Engineer: A phenylalanine sits in a loop of our target, a type IV restriction endonuclease Mrr domain-containing protein from Thermoprotei, near a lysine-rich strand. The binder is a nanobody, and both chains are numbered sequentially.

Target: MTTARAIYRGRLLEKRYGVLGKVARRYLEAGLSVELLHPTRHGPIHVIARGNKQVLAIEVADKPGKVGADRVKLLLEKAKLVKAKPVLVLYSEGAFLDEEARKLCEENKVKVKVVKP

Starting nanobody: QVQLQESGGGLVQAGSSLRLACAATGSDLNIYLMGWYRQAPGKQRGMVAIISSRGLTEYADSVKGRFTISRDNAKNTVYLQMNSLKPEDTATYYCHAMAYDASDEDGDLLYYWGQGTQVTVSS

This is the structural model for those sequences.
Amino acid sequence: MTTARAIYRGRLLEKRYGVLGKVARRYLEAGLSVELLHPTRHGPIHVIARGNKQVLAIEVADKPGKVGADRVKLLLEKAKLVKAKPVLVLYSEGAFLDEEARKLCEENKVKVKVVKP
Amino acid sequence: QVQLQESGGGLVQAGSSLRLACAATGSDLNIYLMGWYRQAPGKQRGMVAIISSRGLTEYADSVKGRFTISRDNAKNTVYLQMNSLKPEDTATYYCHAMAYDASDEDGDLLYYWGQGTQVTVSS
């Protein structure tokens, strides 16, 4: 996939999917393929990114407030279903981990990223 | 990297107040979340209070209504006002910060701890 094609697709994703699209766009422009809202029995996986012999299952927390342990547990189950590494993206304006969630992320090697709005 | 410096601990009688302060310093990092944890002898370190850069707070049930966390973002400093202190509040109090690289549009969340300050509450 060419860089120009990735930029064009990324703009369409952001337009259609808002914040999820913005997050997915960064992986797409980095050369990974992306899939949004992949259905599972635990609810949709927000973004799946594939490439470089790895698969990422990405949960995006874009609402203000606490991100609790239950949300991290669901991400872990979803990532397991698609044999992916779990990633949690926090928008720096609105979302933060509570202590139990933070501990789960460390124990289960969930990559946590903070995105500037 | 971030450096954390606590102050304000001490020995006080039950019913007294103390105010802890923690300053976070470091180049090119955004302080995403700050807070206070405590550890009494023989116990695991536990959350007391945390505050996000947007002012969202969480408290342990045992301190709600007695302790107040506040933050001065300009100084990257967090404060813990501890009122109506009880002997069970005796512990080493640790400052905690979560930060990410200020030079990136996004970045990995990094975790930092202070060296701790002792609070001792006598009956």

Analyst: Nothing here has been made or assayed, so every structure and outcome is computed.

Engineer: What do Y32→R in CDR1 and G107→N, D108→H and L109→G in CDR3 do?

Analyst: They are predicted to impair binding. Neither the starting design, our baseline, nor this variant settles into a reliable pose, so contacts cannot explain why.

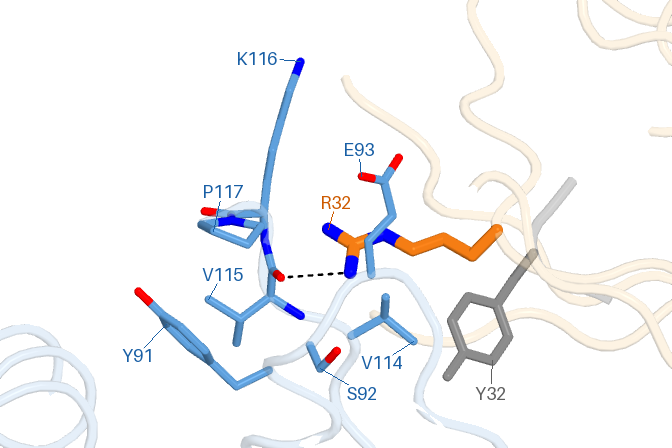
Y32→R near target S92, E93 and V114, with the old side chain gray, the new one orange and target residues blue. Here and below, any dashes link polar atoms that lie close in one sampled model; some don't hold up in repeat predictions, and the text doesn't count them.

Engineer: And E58→I in CDR2 with Y100→R in CDR3?

Analyst: That variant is a poorer predicted binder. It swaps an acid for a hydrocarbon and a ring for a positive charge, and its placement remains uncertain.

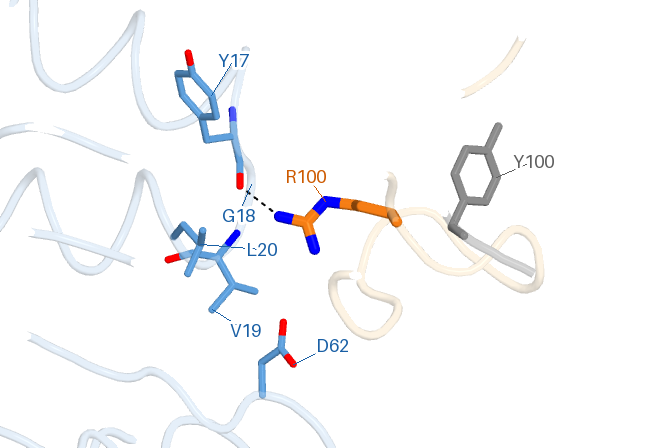
Y100→R near target Y17, V19 and D62, with the old binder overlaid on the new pose.

Engineer: Suppose CDR3 takes D106→V, D108→V and L109→I.

Analyst: The set is predicted to be damaging. The loop loses two negative charges and becomes greasier without finding a dependable docking site.

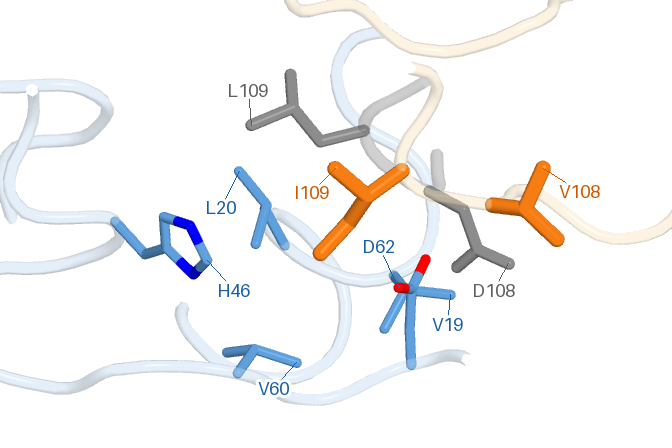
L109→I and D108→V near target V19, L20 and H46, with the old binder overlaid on the new pose.

Engineer: How about D108→N with L109→Y?

Analyst: This pair is predicted to impair binding. An amide and an aromatic ring here yield no trustworthy interface to interpret.

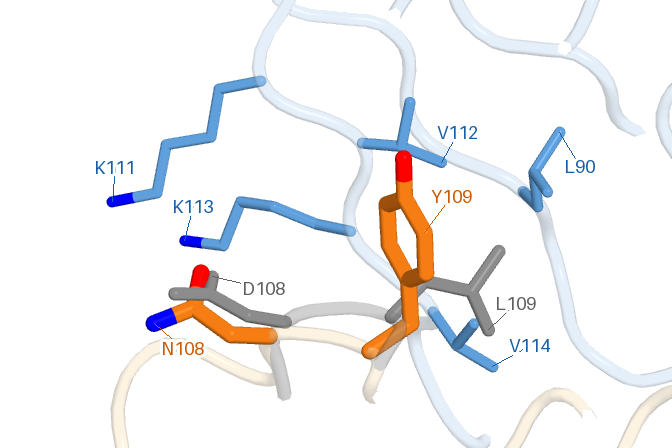
L109→Y and D108→N beside target K111, V112 and V114.

Engineer: What of H96→Q, at the base of CDR3, with D108→W?

Analyst: The result is a poorer predicted binder, still with no settled orientation.

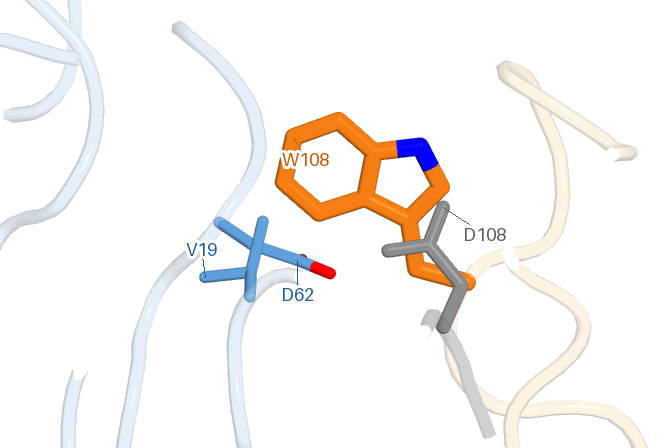
D108→W near target V19 and D62, with the old binder overlaid on the new pose.

Engineer: Take I50→T and L56→M in CDR2, plus D108→N.

Analyst: They are predicted to be damaging, and the pose stays unresolved. Every variant replacing D108 so far has lost ground, though always alongside other substitutions.

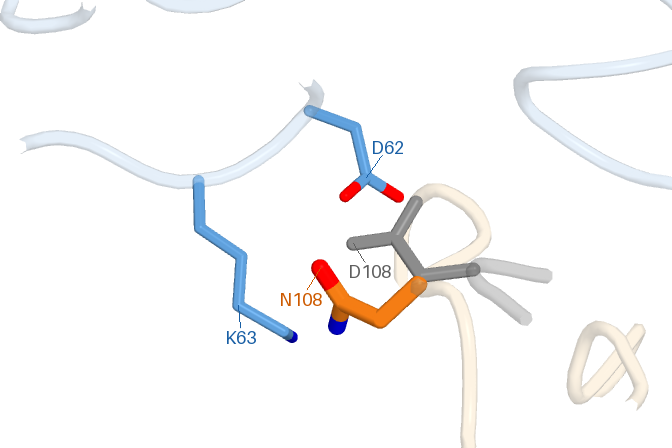
D108→N near target D62 and K63, with the old binder overlaid on the new pose.

Engineer: What happens with Y32→R alongside S103→D and Y111→F in CDR3?

Analyst: These are predicted to improve binding, and the variant becomes the baseline. A credible pose appears. The binder's R32 hydrogen-bonds to the backbone of target S92, E93 and A95 and rests against E93 and V114. Arginine's long, donor-rich side chain suits a loop offering carbonyl oxygens. The binder's F111 lies against target R102, while D103 only grazes target K116. R32 also appeared in an unsuccessful variant, so its surroundings probably matter, and no substitution earns sole credit.

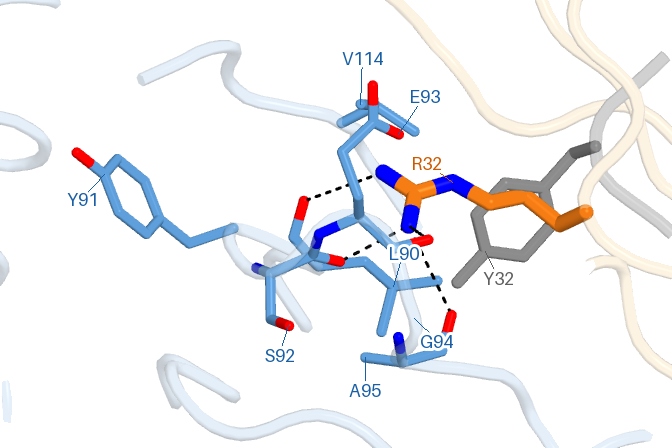
Y32→R beside target S92, E93, A95 and V114.

Engineer: From there, what about Y100→I with the reversion D103→S?

Analyst: That is predicted to impair binding severely, and the pose is no longer reliable. The binder's Y100 lay against target V114, and D103 offered a negative charge near target K116. Losing either could be responsible.

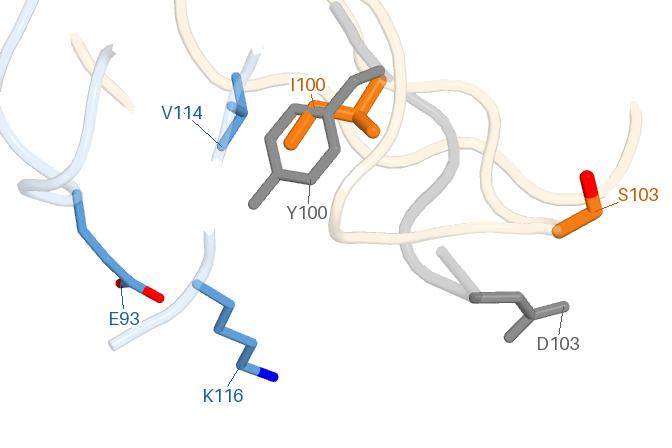
Y100→I and D103→S near target E93, V114 and K116.

Engineer: And R32→H with G107→P?

Analyst: This is a poorer predicted binder. H32 touches target L90 and E93 and keeps the bond to A95, but those to S92 and E93 go, perhaps because histidine is shorter. P107 preserves the backbone bond to target V114 and adds packing there. Elsewhere, contacts around target F96 shift, and binder D106 loses its salt bridge to target R26.

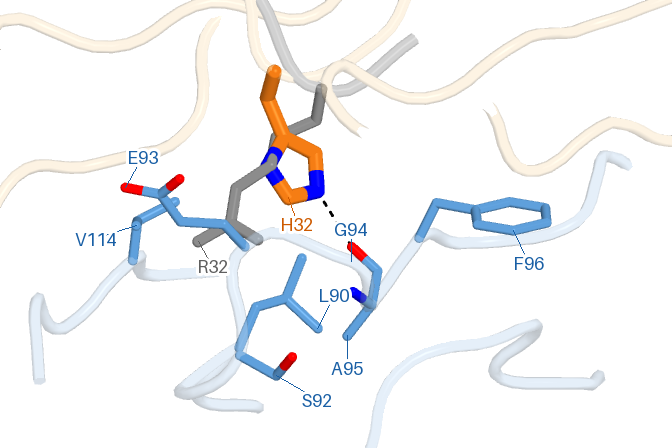
R32→H beside target L90, E93 and A95.

Engineer: What about S52→L and S53→R in CDR2, with E105→D and G107→P?

Analyst: The combination is predicted to be advantageous and is carried forward. Position 52 moves from target F96 to G94, while binder I50 and E58 take up contact with the ring. R53 forms a salt bridge with target E93, which serine hardly reached. Position 105 trades a backbone bond with target K116 for one to R26. P107 keeps the backbone bond to target V114, nestles against V114 and K116, and may stiffen CDR3. Proline thus appears in both a gain and a loss, so its own effect is unclear.

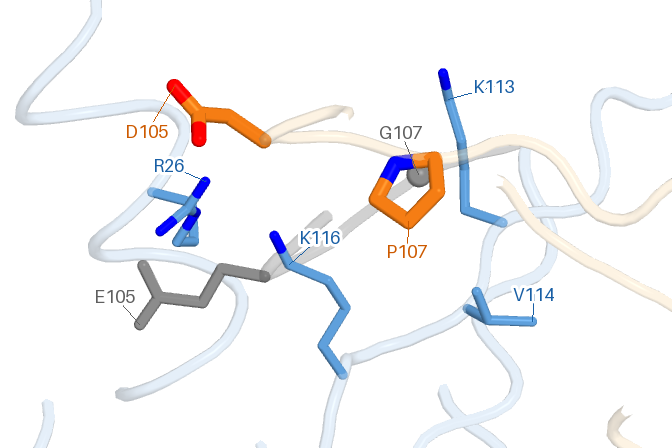
G107→P and E105→D near target R26, V114 and K116.

Engineer: How do E58→K and Y100→H fare?

Analyst: They are predicted to be highly damaging, leaving no dependable pose. Binder E58 touched target F96, and Y100 covered target V114 and K116. Histidine offers less surface, and lysine reverses a charge. Every replacement of Y100 has accompanied a loss, which suggests tyrosine matters without proving it.

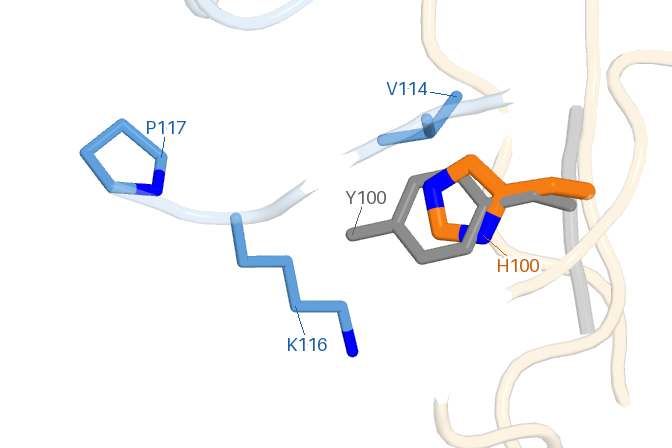
Y100→H near target V114, K116 and P117.

Engineer: Consider D106→Y with P107→D.

Analyst: The pair is predicted to impair binding. Y106 spreads across target R26, Y27, V89, K113 and V115 and hydrogen-bonds to Y27, but gives up the aspartate's salt bridge and backbone bond to K113. D107 retains the backbone bond to target V114 without proline's packing. The wider contact apparently does not repay those losses.

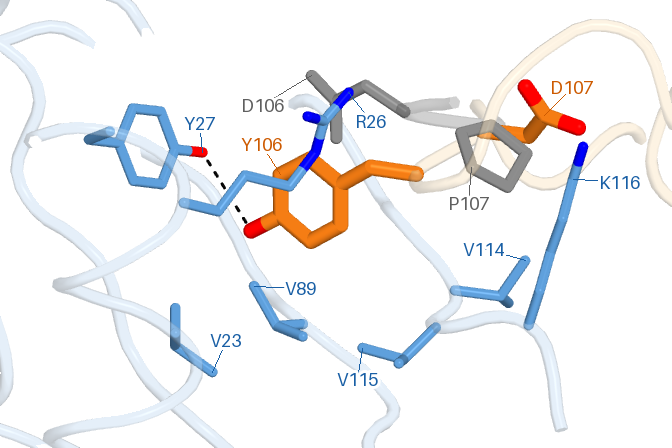
D106→Y and P107→D near target R26, Y27 and V114.

Engineer: What about M98→E and D104→E, both in CDR3?

Analyst: They give a better predicted binder, our new baseline. Position 98 loses its contact with target F96, and E104 keeps the same backbone bond to target K116. Binder R32 shifts its packing from target E93 to L90. These contacts do not readily explain the gain, though extra negative charge may suit the basic surface nearby.

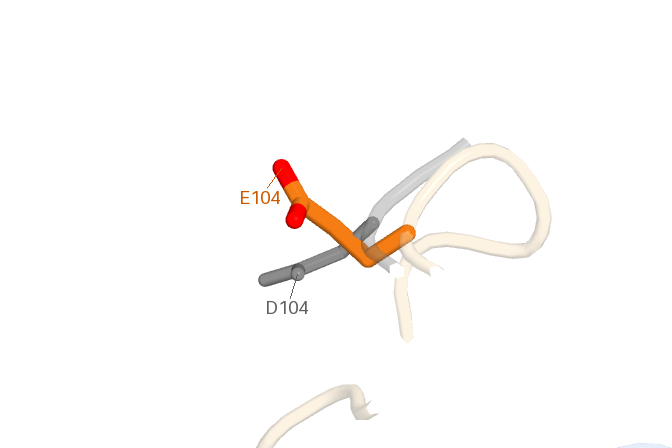
D104→E, with no target residue near enough to be drawn.

Engineer: And L109→G with F111→P?

Analyst: Those are predicted to impair binding sharply, and the docking becomes uncertain. Binder L109 paired its backbone with target V112 and leaned on V112 and V114, while F111 covered target L97, R102 and V112. Glycine and proline remove much of that hydrophobic surface, and both tend to disfavor strand pairing.

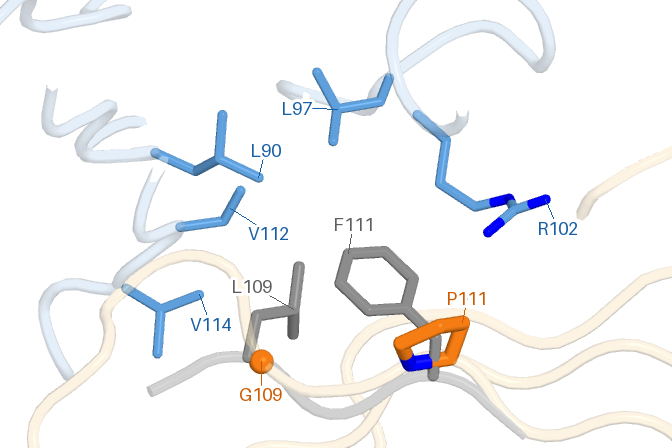
L109→G and F111→P near target L97, R102, V112 and V114, with the variant overlaid on the earlier pose.

Engineer: Suppose we combine D106→N, P107→D, D108→W and F111→V.

Analyst: That makes a far poorer predicted binder. N106 loses hold of target K113. W108 still touches target K111 but cannot form the aspartate's salt bridges to K111 and K113. The smaller V111 makes no lasting contact, and binder A102 and E104 lose their bonds to target K116. D107 gains a salt bridge to target R26, seemingly too little compensation.

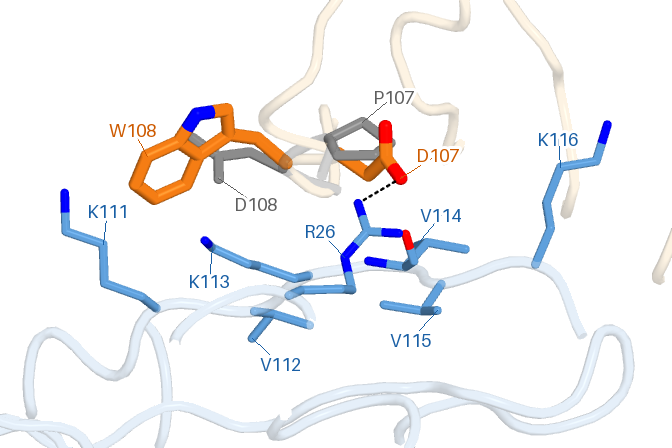
P107→D and D108→W near target R26, K111, K113 and V114.

Engineer: What do L56→K in CDR2 and L110→Y in CDR3 do?

Analyst: They are predicted to improve binding and are kept. Leucine 56 rested on target G94, whereas the lysine merely brushes target P64. Position 110 has no persistent target contact before or after, so the contacts leave this gain unexplained.

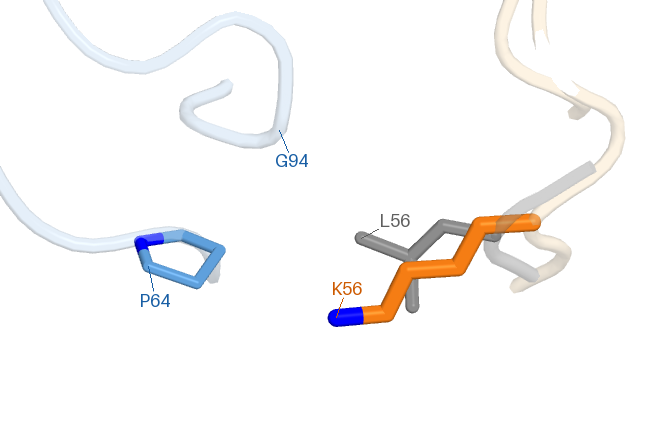
L56→K near target P64 and G94.

Engineer: Which design comes out ahead overall?

Analyst: That one, a far better predicted binder than the start, with a confidently modelled interface.

Final nanobody: QVQLQESGGGLVQAGSSLRLACAATGSDLNIRLMGWYRQAPGKQRGMVAIILRRGKTEYADSVKGRFTISRDNAKNTVYLQMNSLKPEDTATYYCHAEAYDADEDDPDLYFYWGQGTQVTVSS

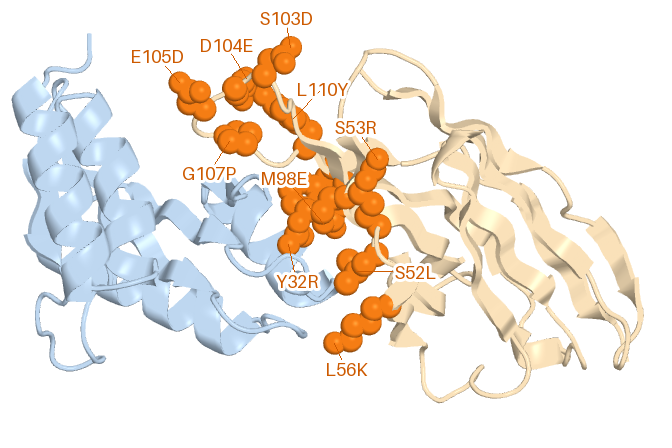
The final complex, with the target pale blue, the binder pale orange and side chains differing from the start as orange spheres.

Engineer: So what does this target want from a binder?

Analyst: The predictions favor a CDR3 that runs along the target's K111 to V114 strand, pairing backbones through binder positions 107 and 109. They favor aspartates at 106 and 108 for the target's lysines, and P107, L109, Y100 and F111 to cover its V112, V114 and L97. At the target's S92 to F96 loop, they favor binder R32 for backbone hydrogen bonds, a CDR2 arginine facing E93 (R54 in the final model), and nonpolar surface such as L33 and I50 against F96.

They disfavor variants that neutralize those aspartates, shorten R32, or shrink Y100, L109 or F111. Since substitutions always came in groups, each preference is an inference.